The starting design was a 91-residue minibinder that lay against its target, a helix-turn-helix type 11 domain-containing protein from Lactobacillus, using its second and third helices and the loop between them.

Target sequence: MESVQTELNLFGLVFPDKETKLTELEKKVFNLIPVGKENAVTSSYIATTLKISKRLVTEQIRRLRLKSRDIGSTTSEGYYRFKNPQEYAEYRSKAEKEQSRRNEVIKAMRLTPMAKKLTAEMNQTAKQKTRKKE

Starting design: SEVERLRADLADVRAIKAEIQAAKDAGDKDAMARAFEKFQAFFKADDADGPDDPDFFEVDLPGEEGELISMILSTMTEIVQLIEEFEEAHQ

Predicted structure:
């Protein structure tokens, strides 16, 4: 529809904070993310609403988080905006625990047969470089 | 291989962007509709392979895989912007 009813063109609504500039797509994604964990929406909902892919939605969320927007998530419910510092703390604690669990797996993988083989190959190379001392 | 698939996807999405840009420049609604259908087909296939974890960021994958995904997503973002500009000018 050839309409000029695009949001009423709010005069004087200026956001001079350059650290928080959002692209138009980032704004559209952010505006669809509700306040409060209980109201979380899925990436599929956002993708369908904006007629873009889920993968592109996830990329916009990443960009928004890098621009310090208050966006949390849960695996089962999707995305929400933090309604208070407690919701932020809960999300941050979950993210830190997930990072720690990944670090534990990586640490254990240093003892795999192929990791040990790589270490042996590197020690062989280092030993060859020091053989001059014989 | 996954990198070869991503290279093909990047070429496909860049070709789609070129069609959309040309349709926009010409003001050709039929060409735009055809290009948009290609874009919809592209991202529907893309969604089938997309991550389910809301905190997983494919652009953080190491090496060429992450770089190719970043370029694909940037190109898709540009396509959305071109379509919005076209709709605004012709709606």
């Amino acid at each position: 529809m050839e309409s000029v009813q695009t949001e009423l063109n709010l005069f004087g609504l200026v956001f001079p904070d350059k650290e928080t500039k959002l692209t138009e797509l980032e704004k559209k994604v952010f505006n669809l993310i509700p306040v409060g964990k209980e109201n979380a929406v899925t990436s599929s909902y956002i993708a369908t609403t904006l007629k873009i892919s889920k993968r592109l939605v996830t990329e916009q969320i990443r960009r928004l988080r890098l621009k310090s927007r208050d966006i949390g998530s849960t695996t089962s419910e999707g995305y929400y905006r933090f309604k208070n510092p407690q919701e932020y703390a809960e999300y941050r604690s979950k993210a830190e625990k997930e990072q720690s669990r990944r670090n534990e797996v990586i640490k254990a993988m240093r003892l795999t047969p192929m990791a040990k083989k790589l270490t042996a190959e590197m020690n062989q190379t280092a030993k060859q470089k020091t053989r001059k001392k014989e | 291989s996954e990198v070869e698939r991503l290279r093909a996807d990047l070429a496909d999405v860049r070709a789609i962007k070129a069609e959309i840009q040309a349709a926009k420049d010409a003001g050709d609604k039929d060409a735009m509709a055809r290009a948009f259908e290609k874009f919809q087909a592209f991202f529907k296939a893309d969604d089938a392979d997309g991550p389910d974890d809301p905190d997983f960021f494919e652009v953080d994958l190491p090496g060429e895989e992450g770089e190719l995904i970043s370029m694909i997503l940037s190109t898709m973002t540009e396509i959305v912007q071109l379509i919005e500009e076209f709709e605004e000018a012709h709606q």

Binder helix 2 ran past the target's Ile52 to Arg55. The loop reached across the target's Arg62 and Arg65 toward the strand residues Ser73 and Tyr79, while helix 3 covered a helical surface that included Leu25, Lys28, Leu56 and Glu59. All structures and outcomes here were computed, and none was tested by experiment.

## Step 1: Q91L

Gln91, at the binder's C-terminus, had no lasting contact with the target. Against the running best, then the starting design, the Q91L variant tied on predicted affinity and was not kept. Leucine found no partner either, which probably explains the tie, although the binder's Phe43 picked up a contact with target Leu56.

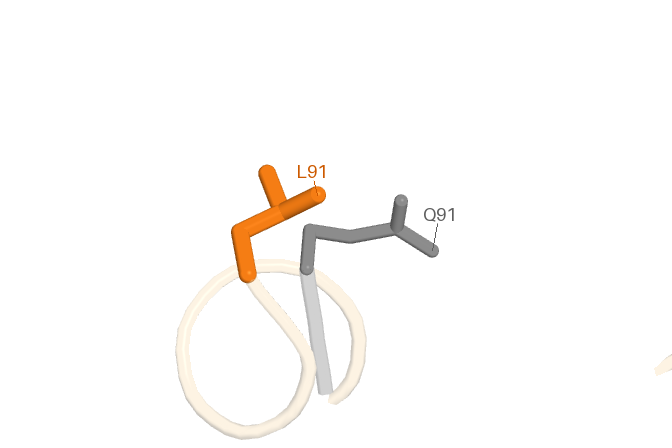
Q91L, with the old binder laid onto the new pose, the old side chain gray and the new one orange; target residues, blue in other close-ups, are too distant to be drawn. These views use one predicted model apiece and draw its polar contacts as dashes; some don't hold up in repeat predictions, and the text doesn't count them.

## Step 2: D49R

Asp49, in binder helix 2, also lacked a steady partner. Versus the running best, the D49R variant was predicted to bind about equally well, and the starting design stayed. The new arginine lay against target Arg55, so any benefit from packing may have been offset by bringing two positive charges together.

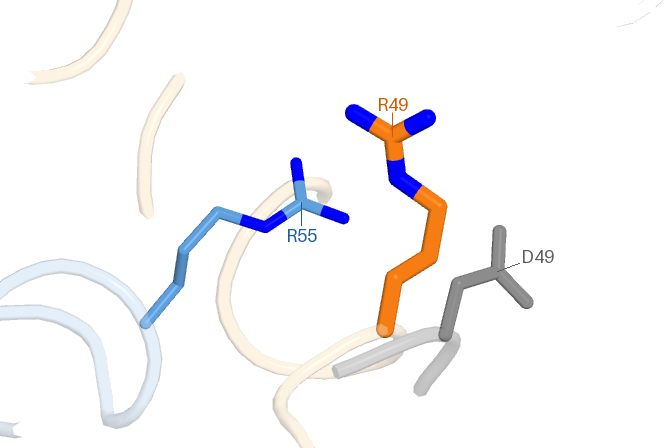
D49R beside the target's Arg55.

## Step 3: D46W

Asp46, in binder helix 2, rested against target Arg55 and formed a salt bridge with it. With D46W, the design ranked higher in predicted binding and became the running best.

Tryptophan gave up the salt bridge but still packed against Arg55, and its backbone hydrogen-bonded to that residue. Next door, binder Asp47 gained hydrogen bonds to target Ser53 and the backbone of Arg55. An aromatic ring offers a broad face to an arginine, and this, with the added hydrogen bonds, plausibly outweighed the lost charge pair.

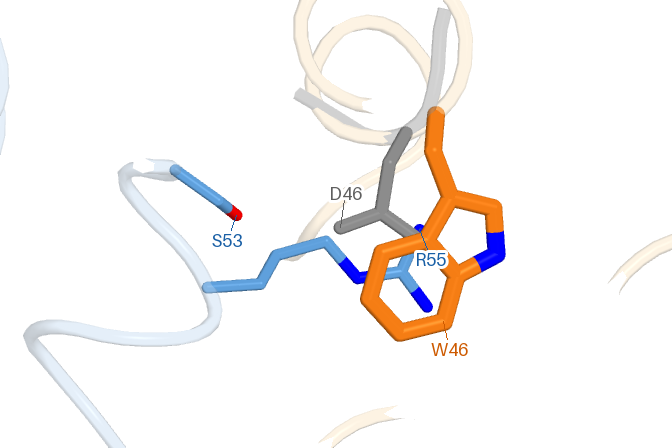
D46W with the target's Ser53 and Arg55.

## Step 4: V59L and L73I

Val59, in the binder's loop, touched target Arg62, while Leu73, in helix 3, sat against the target's Arg55, Leu56 and Glu59. Against the running best, the variant with V59L and L73I lost heavily on predicted affinity and was dropped. It could not be placed reliably on the target. Both mutations preserved hydrophobicity but altered shape, suggesting a close fit at one or both sites; neither can be blamed alone.

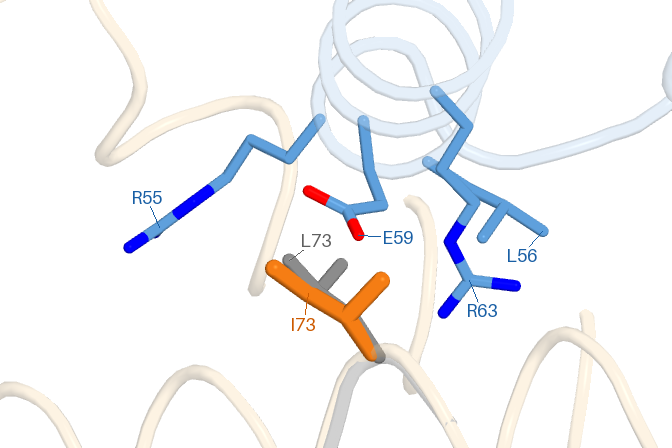
L73I laid onto the earlier design's pose, with the target's Arg55, Leu56, Glu59 and Arg63.

## Step 5: E58Y

Glu58, in the binder's loop, formed a salt bridge with target Arg55. Versus the running best, the E58Y variant was predicted to be a much weaker binder and was set aside. No dependable binding arrangement emerged. Tyrosine removed the negative charge, and the result suggests that a ring near Arg55, useful at binder position 46, could not replace the acid here.

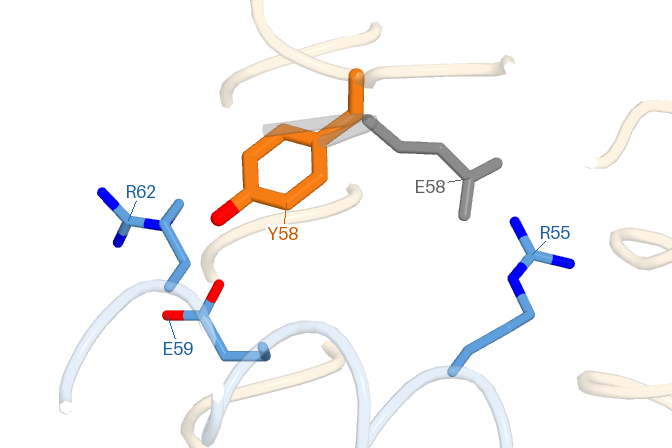
E58Y laid onto the earlier design's pose, with the target's Arg55, Glu59 and Arg62.

## Step 6: E84P

Glu84, in binder helix 3, paired its charge with target Lys28. With E84P, the design ranked far below the running best in modelled binding and was discarded. Its position on the target became uncertain. Besides removing the salt bridge, proline lacks the backbone amide hydrogen that a helix needs, so it probably distorted this end of helix 3.

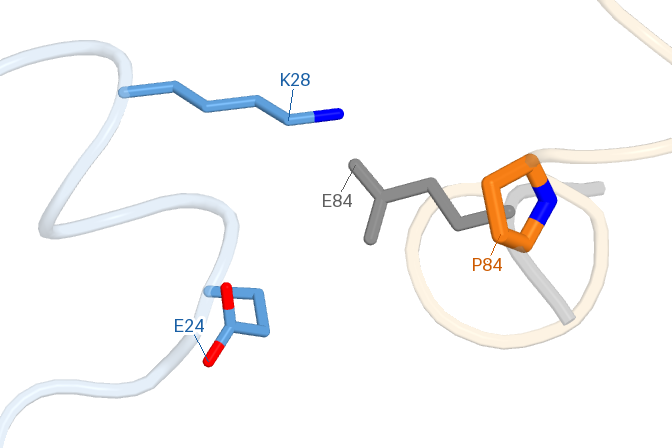
E84P with the target's Glu24 and Lys28.

## Step 7: P62G

Pro62 lay in the binder's loop without a steady target contact. Against the running best, the P62G variant lost by a wide margin on computed affinity and was not kept. It had no well-defined placement, and direct contacts do not explain the loss. Proline restricts the backbone whereas glycine frees it, so Pro62 may have held the loop in shape for its neighbours.

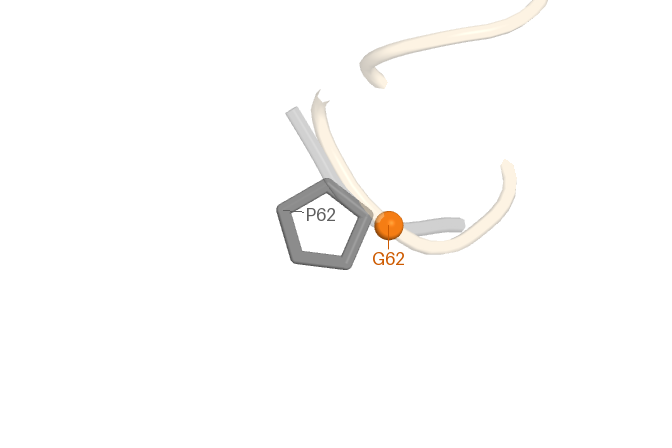
P62G laid onto the earlier design's pose, with no target residue near enough to be drawn.

## Step 8: F36R and M76R

Phe36, in binder helix 2, only grazed target Lys51, and Met76, in helix 3, leaned on target Leu56. Versus the running best, the variant with F36R and M76R was expected to bind far more weakly and was dropped. The modelled complex was unreliable. Adding two arginines opposite a surface rich in lysine and arginine may have caused repulsion and cost hydrophobic packing, but their separate effects are unknown.

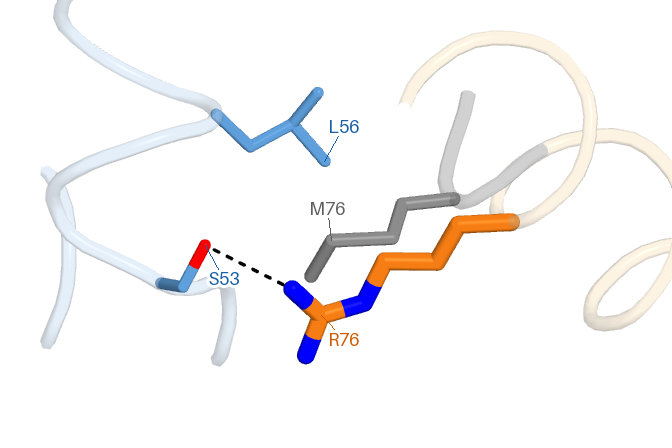
M76R with the target's Ser53 and Leu56.

## Step 9: E58D

E58D shortened the binder's Glu58, the salt-bridge partner of target Arg55, by one methylene group. The variant ranked far below the running best in predicted binding, so glutamate stayed. As with tyrosine, no convincing placement was found. Charge alone was apparently insufficient, and the carboxylate probably needed glutamate's reach.

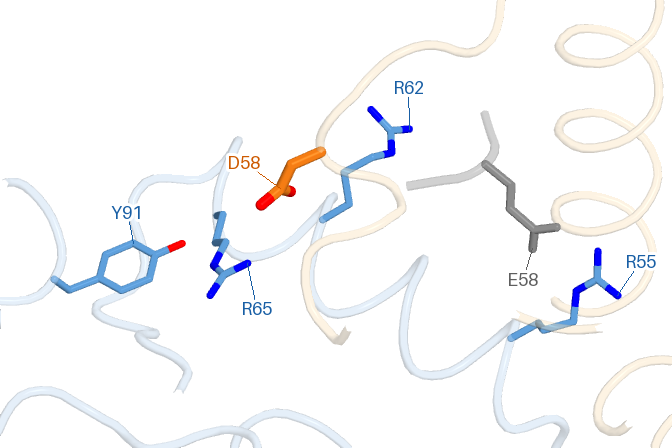
E58D laid onto the earlier design's pose, with the target's Arg55, Arg62, Arg65 and Tyr91.

## Step 10: F43N

Phe43, in binder helix 2, covered the target's Lys51, Ile52 and Ser53. Against the running best, the F43N variant won on predicted affinity, and the mutation was carried forward with D46W.

Asparagine touched only Ser53, but other binder residues gained contacts. Phe36 settled against target Lys51, Gln40 hydrogen-bonded to that lysine's backbone, and Met76 reached Ser53. Some packing against the target's Arg55 and Leu25 was lost. The smaller side chain may have let helix 2 sit closer, a reminder to judge a mutation by the whole interface.

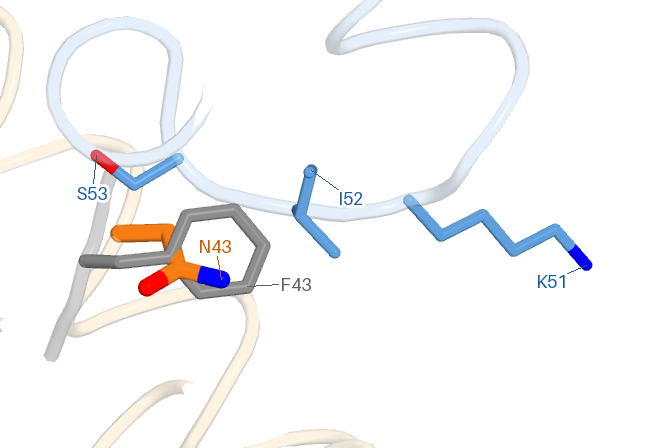
F43N with the target's Lys51, Ile52 and Ser53.

## Step 11: W46F and E84F

The binder's Trp46 held target Arg55 through packing and a backbone hydrogen bond, while its Glu84 still bridged to target Lys28. Versus the running best, the variant with W46F and E84F was predicted to be the stronger binder, and both mutations were kept.

Phe46 preserved both interactions with Arg55. Phe84 exchanged the salt bridge for packing across the target's Glu24, Leu25 and Lys28. Binder Leu73 and Val80 regained target Arg55 and Leu25 respectively, although binder Met76 left Leu56. Broader nonpolar contact is a plausible reason, but neither mutation was tested alone. Since the salt bridge proved dispensable here, the earlier proline result more likely reflected damage to the helix.

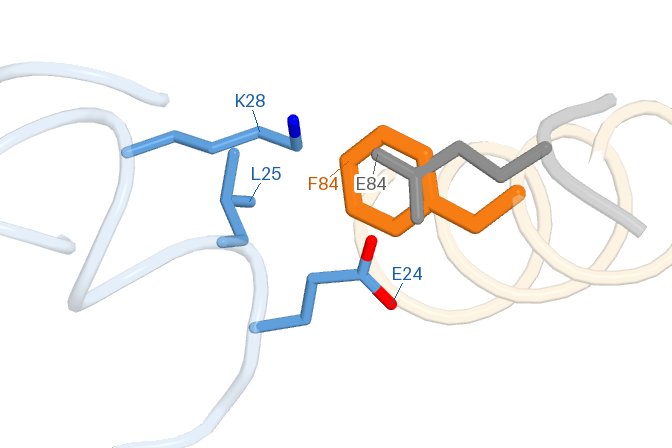
E84F with the target's Glu24, Leu25 and Lys28.

## Step 12: L73N

The binder's Leu73 nestled among the target's Arg55, Leu56 and Glu59. With L73N, predicted binding fell far below that of the running best, and leucine stayed. Asparagine kept only the Glu59 contact, though binder Met76 returned to Leu56. A polar amide was probably a poor substitute against a leucine and the aliphatic stem of an arginine.

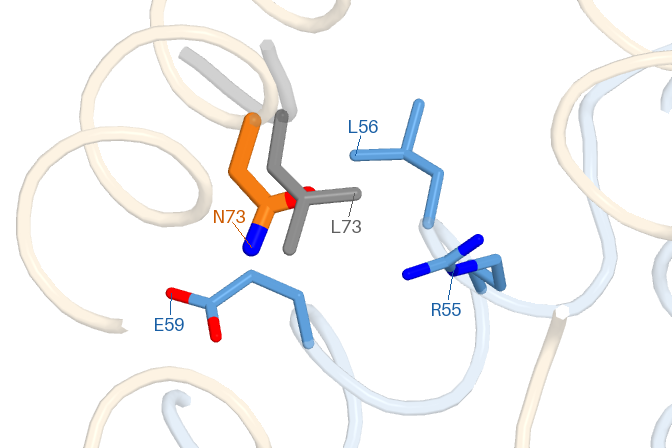
L73N with the target's Arg55, Leu56 and Glu59.

## Step 13: N43L and L73H

The binder's Asn43 touched target Ser53, and its Leu73 again lay on Arg55, Leu56 and Glu59. Against the running best, the variant with N43L and L73H lost badly on modelled affinity and was discarded. It found no reliable seat on the target. Every variant that replaced Leu73 had fared much worse, which casts suspicion on histidine, but N43L may also have contributed.

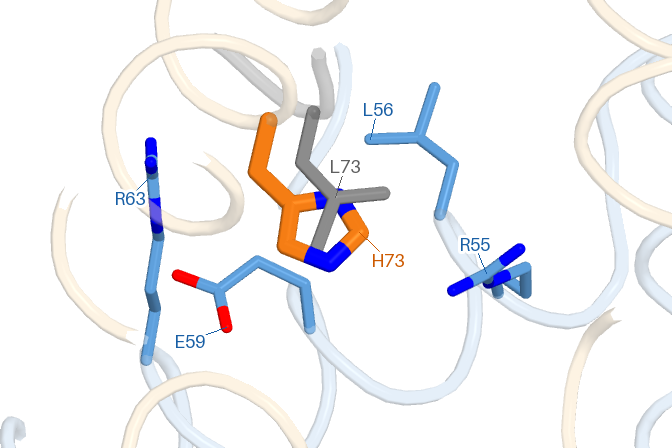
L73H with the target's Arg55, Leu56, Glu59 and Arg63.

## Step 14: D49R

In this background, the binder's Asp49 just brushed target Arg55. Versus the running best, the D49R variant was again predicted to be about as good a binder, and was not adopted. Arginine made equally slight contact, while binder Met76 regained target Leu56. Two ties in different backgrounds suggest that charge mattered little at this peripheral position.

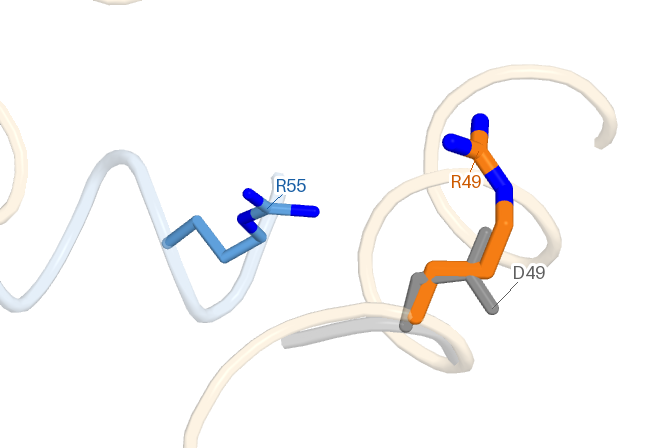
D49R near the target's Arg55.

## Step 15: P54Y

Pro54, in the binder's loop, rested on the target's Ser73, Thr75 and Tyr79, with a backbone hydrogen bond to Tyr79. With P54Y, the design ranked alongside the running best in predicted binding, and proline stayed. Tyrosine lost Ser73, kept the other contacts and added the target's Thr42, Ser43 and Gly78. The wider footprint brought no clear benefit, perhaps because the shared backbone hydrogen bond mattered more.

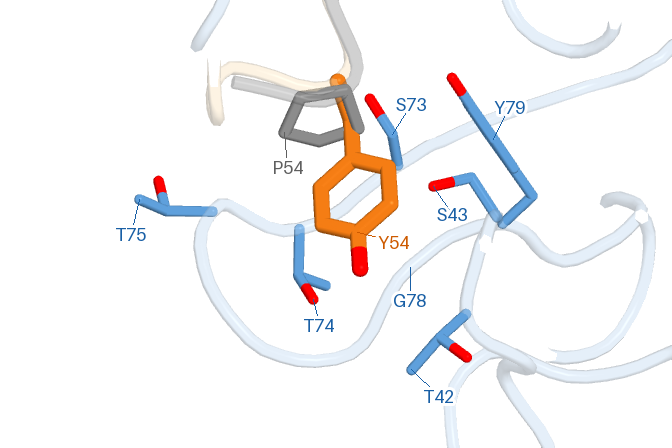
P54Y with target residues including Thr42, Ser43, Ser73, Thr75 and Tyr79.

## Step 16: D52N

Asp52, in the binder's loop, made only glancing contact with target Lys54. Against the running best, the D52N variant tied on computed affinity and was not kept. Asparagine touched the lysine just as lightly, so the negative charge had probably contributed little.

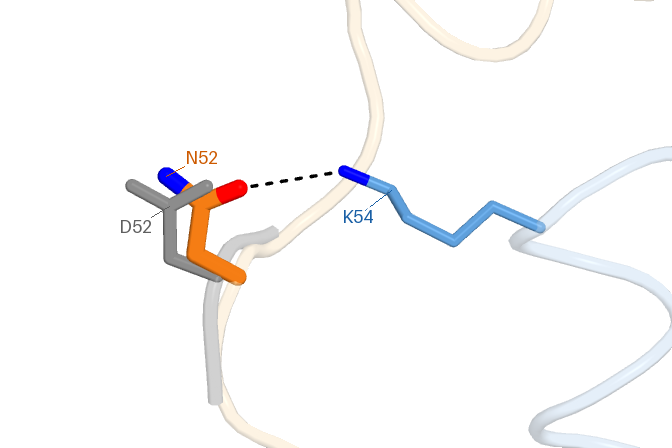
D52N beside the target's Lys54.

## The overall best and what the target favors

The overall best was the design from step 11. It differed from the start by F43N, D46F and E84F, had a confidently modelled interface, and was predicted to bind far better.

Final design: SEVERLRADLADVRAIKAEIQAAKDAGDKDAMARAFEKFQAFNKAFDADGPDDPDFFEVDLPGEEGELISMILSTMTEIVQLIFEFEEAHQ

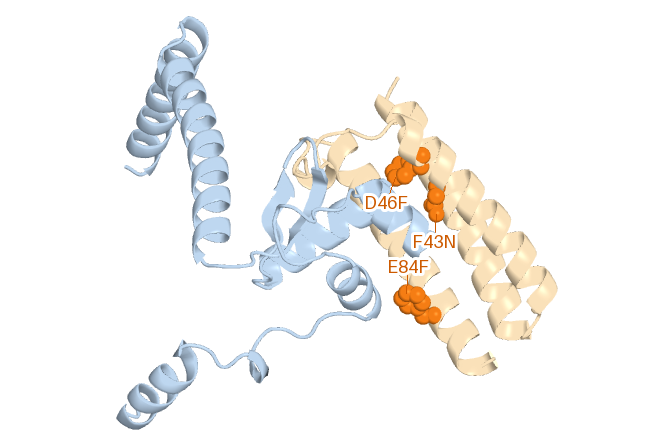
The whole final complex, with the target pale blue, the binder pale orange and the side chains that differ from the start as orange spheres.

The predictions favored a binder that surrounded target Arg55 with three kinds of side chain: an aromatic ring at position 46, a full-length glutamate at 58 and a leucine at 73. On helix 2, they preferred the smaller, polar asparagine to phenylalanine at 43, with Phe36 and Gln40 meeting target Lys51 and Asp47 hydrogen-bonding along the target's Ser53 to Arg55. On helix 3, the best design covered the patch around target Leu25 with nonpolar Val80 and Phe84, the latter tested only alongside W46F.

In the binder's loop, Asp55 paired with target Arg65 and hydrogen-bonded to Ser73 and Tyr91, while Phe57 and Val59 lay against target Arg62, though none of the three was varied alone. Binder positions 49, 52, 54 and 91 tolerated the mutations tried without clear gain. The predictions argued against shortening or neutralizing Glu58, replacing Leu73, exchanging Pro62 for glycine, putting proline at 84 in helix 3, and placing arginines at both 36 and 76 opposite this positively charged surface.